# Substitutions at the Interface with a YtxH Domain-Containing Protein

The target is a YtxH domain-containing protein from *Chryseolinea*, and the binder is a 91-residue minibinder.

Target sequence: MKRIAYMVAVACSAAVFYQCSPSSKEKVDQAQEEVKKDINKDKEEITKNLQSIRDDINGRLDKITAKLETAKADSKTQLEEAKNNLTIQRDRVEKSLDEIDKASETAWDDIQQRARNTADDAKIEVQRWGDKIEAALKDNSK

Starting binder, the first parent sequence: SLEEELAKVEAMLAMLKAMLAEVDKKLAELEKKFDELLAQDDKNREEIKEVVQEMRPLRKERSKIKKVIRMLKMEIVMLIIAIEEEEEEEQ

In silico complex, binder last:
């Protein structure tokens, strides 16, 4: 792995040190562009997934907020707990979207792994809180 | 020789691409199962947890494989350049 690490470091500074061959610079530039395209494809995929989850959470929060205006004491406590927990999940999703947007190429693999874990956790918690407050959301006091 | 080293790196890249394809296949199956379990009316929370626990190490492996693939692709470019420079000096 020392040679691979050395070559990566040399490639990062290559434009400064290449004397020249336009053909060599072009090959390095093409390889770097392929890396950027691969990373951008992954970014688009996970960003779309996280945005869908965020939109689902916001829709659920809107419903909870509307129901809280007419909720009885028992339902109000459950709805407020769900609101608080779903707000935490939305905030985690939004933080992950911000990390993706700001990600450097060297940080990308770690950021992507965390983002996919964030998406899984958010989906689980959204369904868990949805199940817990299902009766309160369907309350006839609408 | 540089040509022998290039052949070794290309063989390693091919092996890593095959490993990536296998990991991606396993992840696609698990992600489908995850979505199906979450869509069920009577959700099995333990089974959902087990699927997530299987996916996470595969995502780590995928990330490591992709990082090495990117490094090897750049090494191949640098070896090609070095081979071309060696050929020019011999002529």
């Amino acid at each position: 792995m020392k040679r691979i690490a050395y070559m990566v470091a040399v490639a990062c500074s290559a434009a400064v040190f290449y004397q020249c061959s336009p053909s060599s610079k072009e090959k390095v530039d093409q390889a770097q562009e392929e890396v950027k395209k691969d990373i951008n494809k992954d970014k688009e995929e996970i960003t779309k997934n996280l945005q869908s989850i965020r939109d689902d959470i916001n829709g659920r929060l809107d419903k909870i907020t509307a129901k809280l205006e007419t909720a009885k004491a028992d339902s109000k406590t459950q709805l407020e707990e769900a609101k608080n927990n779903l707000t935490i999940q939305r905030d985690r999703v939004e933080k992950s979207l911000d990390e993706i947007d700001k990600a450097s190429e060297t940080a990308w693999d770690d950021i992507q792994q965390r983002a996919r874990n964030t998406a899984d956790d958010a989906k689980i918690e959204v369904q868990r809180w949805g199940d817990k407050i299902e009766a309160a959301l369907k309350d006839n006091s609408k | 020789s540089l040509e022998e080293e290039l052949a070794k790196v290309e063989a390693m890249l091919a092996m890593l691409k095959a490993m990536l394809a296998e990991v991606d296949k396993k992840l696609a199956e698990l992600e489908k199962k995850f979505d199906e379990l979450l869509a069920q009316d009577d959700k099995n929370r333990e089974e959902i947890k087990e699927v997530v626990q299987e996916m996470r190490p595969l995502r780590k492996e995928r990330s490591k494989i992709k990082k090495v693939i990117r490094m090897l692709k750049m090494e191949i470019v640098m070896l090609i350049i070095a081979i071309e420079e060696e050929e020019e000096e011999e002529q």

Every structure and every binding outcome below was computed, not measured in a laboratory.

## Trial 1: D35N/M71V/E75L/I81K

This trial combined D35N on helix 1 with M71V, E75L and I81K on helix 2. The variant was predicted to bind worse, so the parent sequence stayed as it was. Asp35 had formed a salt bridge with the target's Lys123, and Asn35 kept only a slight contact there. Val71 moved from target Val8 to Ala11, Leu75 exchanged Met7 for Ala14, and Lys81 lost Ile81's contact with Ser24, ending near Lys27. The pose also shifted. A likely contributor is charge: neutral Asn35 cannot pair with Lys123, and Lys81 sits near another lysine.

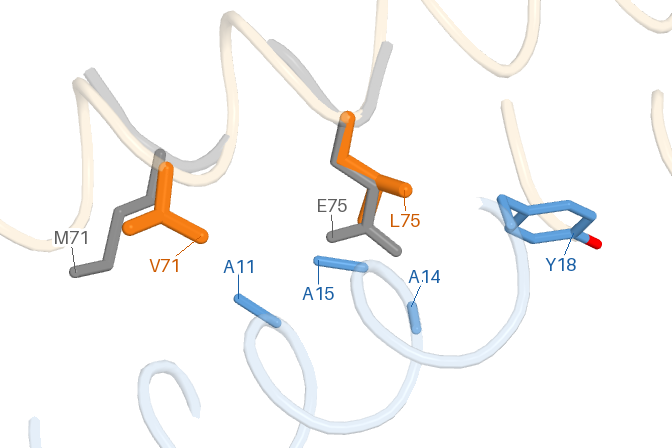
The E75L and M71V substitutions near target Ala11, Ala14, Ala15 and Tyr18, with old side chains gray, new ones orange and target residues blue. The close-ups each come from a single predicted structure, whose polar contacts are dashed; the text counts only contacts that most of the models share.

## Trial 2: K66R/V68F/R70M

Three helix 2 substitutions were tested: K66R, V68F and R70M. The result was a large predicted loss, and the parent sequence was retained. Lys66 had bridged the target's Asp38 and Asp42, whereas Arg66 held only Asp42. Phe68 gave up Val68's contact with Met1 for a faint one with Ile4 and Ala5. Met70 still touched Val35 but lost Arg70's salt bridge with Asp109, as expected of an uncharged side chain. That loss may have mattered, though the three changes cannot be separated.

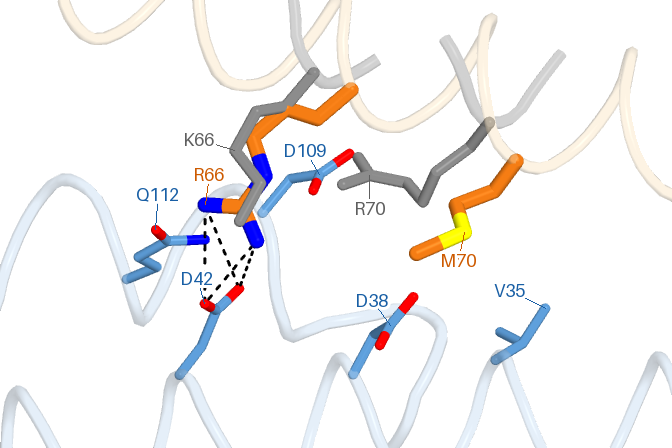
The R70M and K66R substitutions near target Val35, Asp38, Asp42, Asp109 and Gln112.

## Trial 3: R45I/R56V/K66G/M74L

All four substitutions, R45I, R56V, K66G and M74L, lay on helix 2. Predicted binding was reduced, and none was carried forward. Arg45, Arg56 and Lys66 had formed salt bridges with target Asp131, Asp121 and the Asp38/Asp42 pair, respectively. Their replacements made only weak contacts. Leu74 also lost Met74's contact with Ala31. Removing three positive charges from a site rich in aspartate probably explains much of the loss.

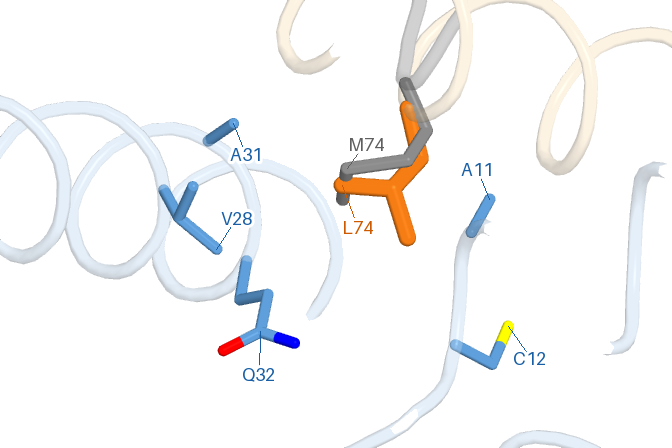
The M74L substitution near target Ala11, Cys12, Val28, Ala31 and Gln32.

## Trial 4: M55Y/R59K/K67R/E75I

Helix 2 received M55Y, R59K, K67R and E75I. The variant ranked far lower than the parent sequence, which was kept. Several local contacts had nevertheless grown: Tyr55 gained a hydrogen bond to target Asp120, and Arg67 a salt bridge with Asp109. Lys59 still reached Arg116 and Asp120. Against this, Ile75 lost Met7, and the shifted pose cost Asp35 its bridge to Lys123 and Met71 its contact with Val8. These contacts do not fully explain so large a drop.

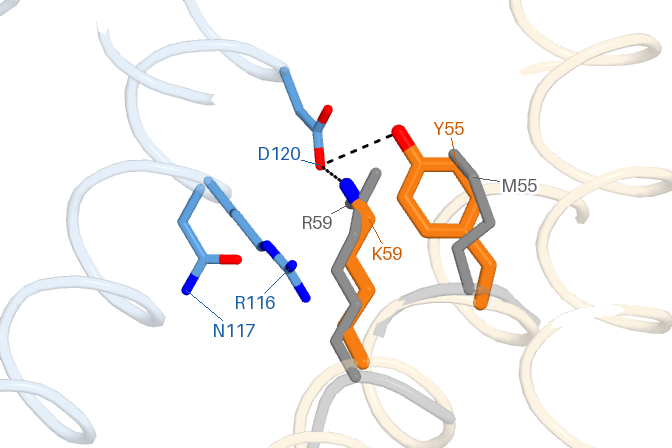
The R59K and M55Y substitutions near target Arg116, Asn117 and Asp120.

## Trial 5: R45D/M55Y/R56V/E84D

The set here was R45D, M55Y, R56V and E84D, all on helix 2. Predicted binding was much worse, leaving the parent sequence in place. Arg45's salt bridge with target Asp131 disappeared, as did Arg56's contacts with Asn117 and Asp121. Tyr55 touched Asp120 only lightly, while Asp84 preserved the pairing with Lys27. One plausible reason is that Asp45 placed a negative charge where the target already has one.

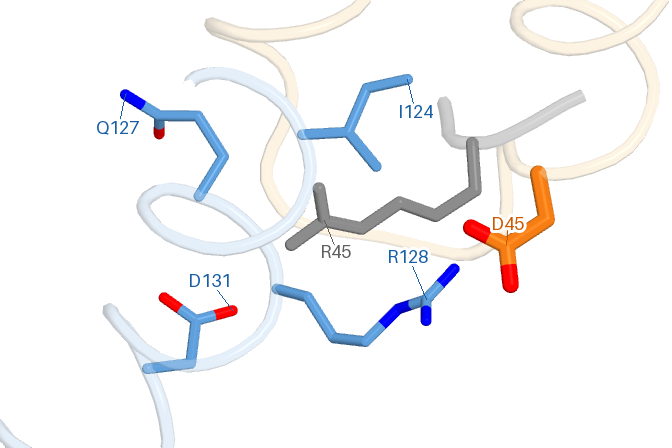
The R45D substitution near target Ile124, Gln127, Arg128 and Asp131.

## Trial 6: I48M/K66Y/L79Y

On helix 2, I48M, K66Y and L79Y were introduced together. Predicted binding was essentially unchanged, and the parent sequence was not replaced. Met48 kept Ile48's contact with target Ile124. Tyr66 lost the salt bridges to Asp38 and Asp42, keeping only a light touch on Asp109, and Tyr79 brushed Tyr18. The pose shifted: Lys49 gained Ile124 and Arg70 gained Ile39, while Asp35, Lys60 and Glu75 lost contacts. Gains and losses may have offset one another.

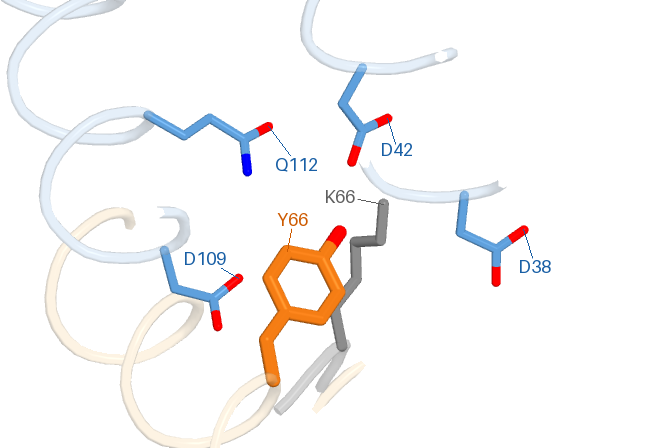
The K66Y substitution near target Asp38, Asp42, Asp109 and Gln112.

## Trial 7: M12E/R59Q/K66G

M12E on helix 1 was joined by R59Q and K66G on helix 2. The variant was inferior by the score, so the parent sequence continued. Glu12 gained a salt bridge with the target's Arg3. Gln59 stayed against Arg116 but exchanged its salt bridge with Asp120 for a hydrogen bond, and Gly66 lost Asp38 and Asp42. Lys73 newly paired with Asp38. The net loss of positive charge facing target aspartates is a reasonable, unproven explanation.

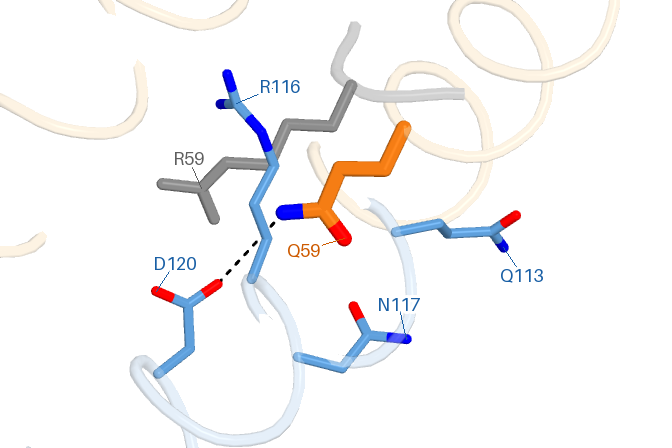
The R59Q substitution near target Gln113, Arg116, Asn117 and Asp120.

## Trial 8: R62Y/E75M/V77E

This trial placed R62Y, E75M and V77E on helix 2. It brought a predicted loss, and the parent sequence was unchanged. Tyr62 removed an arginine lying close to target Arg116, and Met75 gained Val10, Ala11 and Ala14. However, Glu77 lost Val77's contacts with Lys27 and Val28, and Asp35 lost its bridge to Lys123 as the pose shifted. Replacing a nonpolar side chain with a charged one beside Val28 may have outweighed the gains.

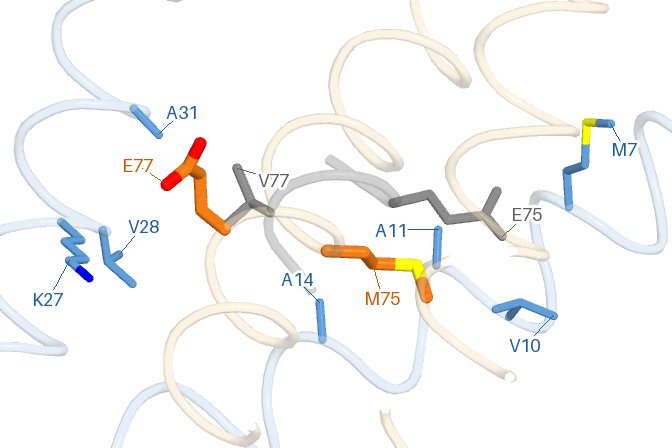
The E75M and V77E substitutions near target Met7, Val10, Ala11, Ala14, Lys27, Val28 and Ala31.

## Trial 9: L38F/R56A/M78F/I81E

L38F on helix 1 was combined with R56A, M78F and I81E on helix 2. The variant was predicted to bind far worse, and the parent sequence stood. In the parent, Leu38 touched target Lys123 and Gln127, Arg56 paired with Asp121, Met78 lay lightly against Val28, and Ile81 met Ser24. The variant's modelled placement was too uncertain for its new contacts to be read, so no cause can be assigned.

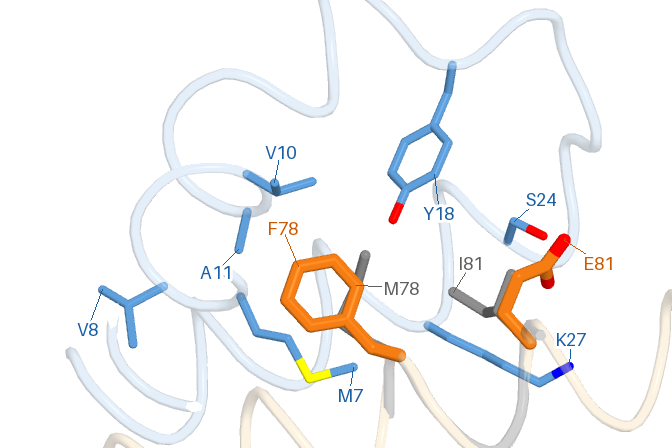
The M78F and I81E substitutions, laid onto the earlier pose, near target Met7, Val8, Val10, Ala11, Tyr18, Ser24 and Lys27.

## Trial 10: R56K/E75D/L79I

The helix 2 substitutions were R56K, E75D and L79I, all conservative. Even so, predicted binding was worse, and the parent sequence was retained. Lys56 kept target Asn117 but lost the salt bridge with Asp121. Asp75 still contacted Met7, position 79 had no steady contact before or after, and Arg70 gained Ile39. The missing bridge may contribute, but the contacts otherwise say little about the loss.

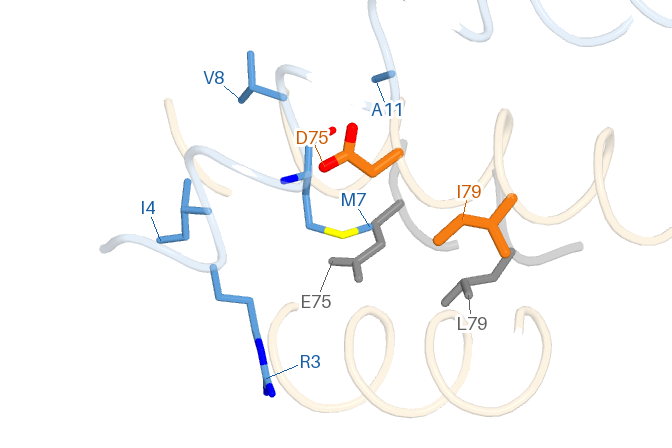
The E75D and L79I substitutions near target Arg3, Ile4, Met7, Val8 and Ala11.

## Trial 11: K43P/R59Q/E84S

K43P changed the loop, while R59Q and E84S changed helix 2. The variant ranked lower, and the parent sequence remained. Pro43 still met target Gln127 but not Asp131, Gln59 kept Arg116 but not Asp120, and Ser84 lost Lys27. The pose shifted too, and Met71 and Glu75 lost their contacts. Each replacement removed a charge that had been paired, which probably weakened the modelled interface.

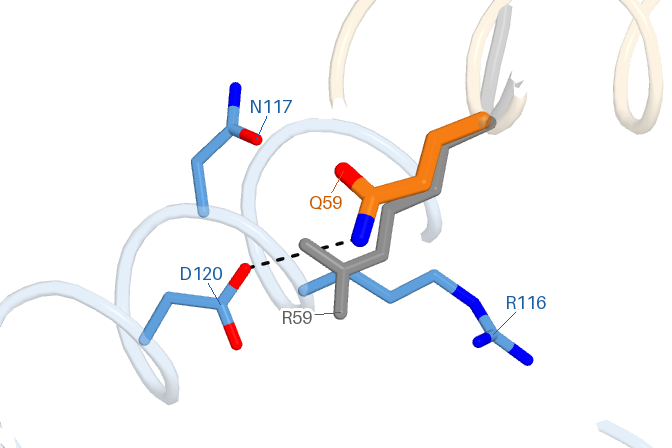
The R59Q substitution near target Arg116, Asn117 and Asp120.

## Trial 12: R70I/L79E/E84R

Helix 2 carried R70I, L79E and E84R. Predicted binding was reduced, so none of the three was kept. Ile70 preserved the contact with target Val35 but lost the salt bridge with Asp109. Glu79 grazed Met7. Arg84 replaced Glu84's pairing with Lys27 by a hydrogen bond to Ser23. Swapping an acid for a base near Lys27 was probably unfavorable, although R70I could equally have contributed.

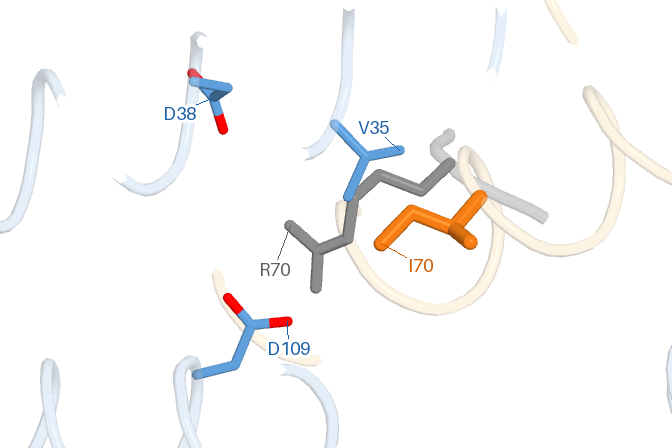
The R70I substitution near target Val35, Asp38 and Asp109.

## Trial 13: F34N/L38F/R59K/K60G

F34N and L38F altered helix 1, and R59K and K60G altered helix 2. A large predicted loss followed, and the parent sequence was kept. Phe34 had met target Asp120, Lys123 and Ile124; Leu38 had met Lys123 and Gln127; Arg59 had contacted Arg116 and Asp120; and Lys60 had touched Gln113. The variant's predicted position was again unreliable, so its new contacts cannot explain the result.

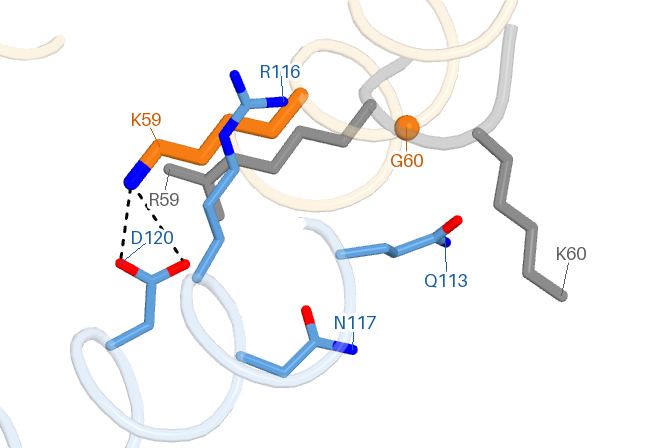
The R59K and K60G substitutions near target Gln113, Arg116, Asn117 and Asp120.

## Trial 14: S63I/K73Y/M74F

Three helix 2 positions changed: S63I, K73Y and M74F. The variant was predicted to bind better, and all three substitutions entered the new parent sequence. Ile63 contacted target Asp109, Gln112 and Gln113, where Ser63 had scarcely reached Asp109. Tyr73 met Ala31, Glu34 and Val35, where Lys73 had no steady contact. Phe74 moved from Ala31 to Ala11 as the pose shifted. Larger, less polar side chains probably filled more of this surface, though their shares cannot be separated.

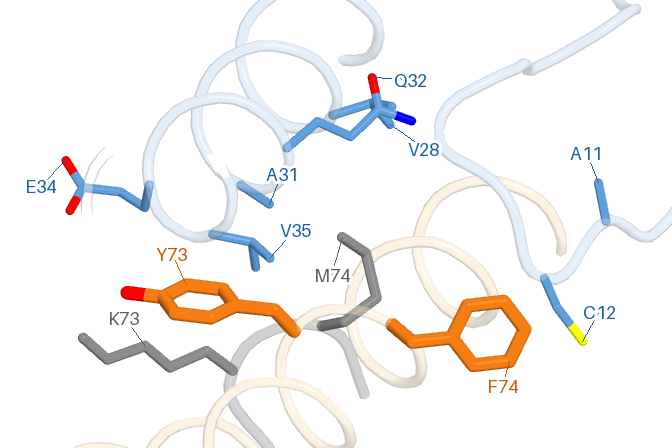
The M74F and K73Y substitutions near target Ala11, Cys12, Val28, Ala31, Gln32, Glu34 and Val35.

## Trial 15: R45E/R56A/I63T/Y73K

Against the new parent sequence, helix 2 received R45E, R56A, I63T and Y73K, the last restoring the original lysine. The variant was predicted to bind worse and was not adopted. Glu45 and Ala56 lost every steady contact, including salt bridges to target Asp131 and Asp121. Thr63 kept Asp109 but not Gln112 or Gln113, and Lys73 lost Ala31, Glu34 and Val35. The loss of both charge pairing and nonpolar contact fits the result.

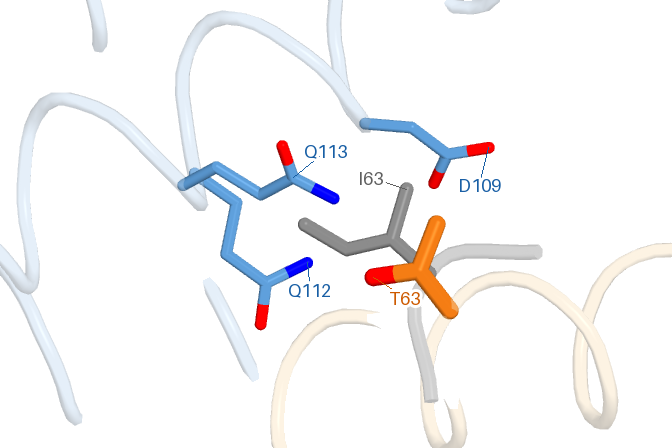
The I63T substitution near target Asp109, Gln112 and Gln113.

## Trial 16: M55K/K66M/V77A/E85Q

M55K, K66M, V77A and E85Q were made together on helix 2. The score showed a predicted gain, and all four joined the parent sequence. Lys55 formed a salt bridge with target Asp120, which Met55 had only grazed. Met66 kept Asp38 without the salt bridges, Ala77 exchanged Val28 for Lys27, and position 85 had no steady contact either way. Arg56 lost Asn117 as the pose shifted. The new charge pair at position 55 may have helped, but it was not tested alone.

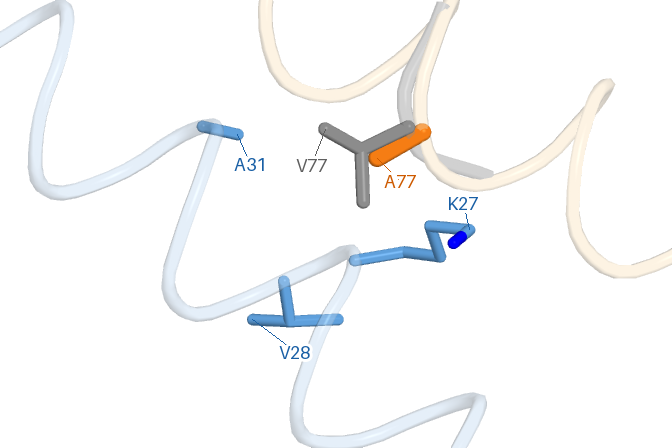
The V77A substitution near target Lys27, Val28 and Ala31.

## The Best Design

The Trial 16 variant was the overall best, predicted to bind far better than the starting binder. It carries M55K, S63I, K66M, K73Y, M74F, V77A and E85Q.

Best design sequence: SLEEELAKVEAMLAMLKAMLAEVDKKLAELEKKFDELLAQDDKNREEIKEVVQEKRPLRKERIKIMKVIRMLYFEIAMLIIAIEQEEEEEQ

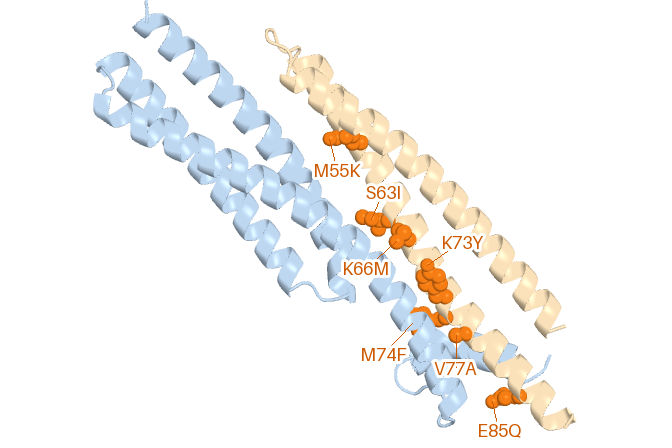
The whole complex, with the target pale blue, the binder pale orange and side chains that differ from the start shown as orange spheres.

## What This Target Wants from a Binder

The predictions favor a helix 2 that mixes nonpolar and positively charged side chains. Ile63, Tyr73 and Phe74 suit the surface around target Asp109, Gln113, Ala31 and Val35. They improved predicted binding as a group, and a variant that reversed Tyr73 and shortened Ile63 fared worse, though two arginines changed with them.

Positive charge is favored opposite the target's aspartates: Lys55 and Arg59 at Asp120, Arg70 at Asp109, and Lys43 in the loop at Asp131. Arg45 and Arg56 also seem worth keeping, since every trial replacing them lost, but always alongside other changes. Position 66 is more tolerant: tyrosine appeared in a neutral result and methionine in a gain, so its lysine is not essential.

Near target Lys27 and Lys123, negative charge is favored at Glu84 and Asp35. On helix 1, Phe34 and Leu38 supply nonpolar contact near Lys123 and Ile124, and both trials that altered this pair gave large losses without a reliable pose.

The predictions advise against acids at positions 45, 77 and 81, and against uncharged residues at 70. Each of these warnings comes from combined substitutions, so each remains a tendency to test, not a rule.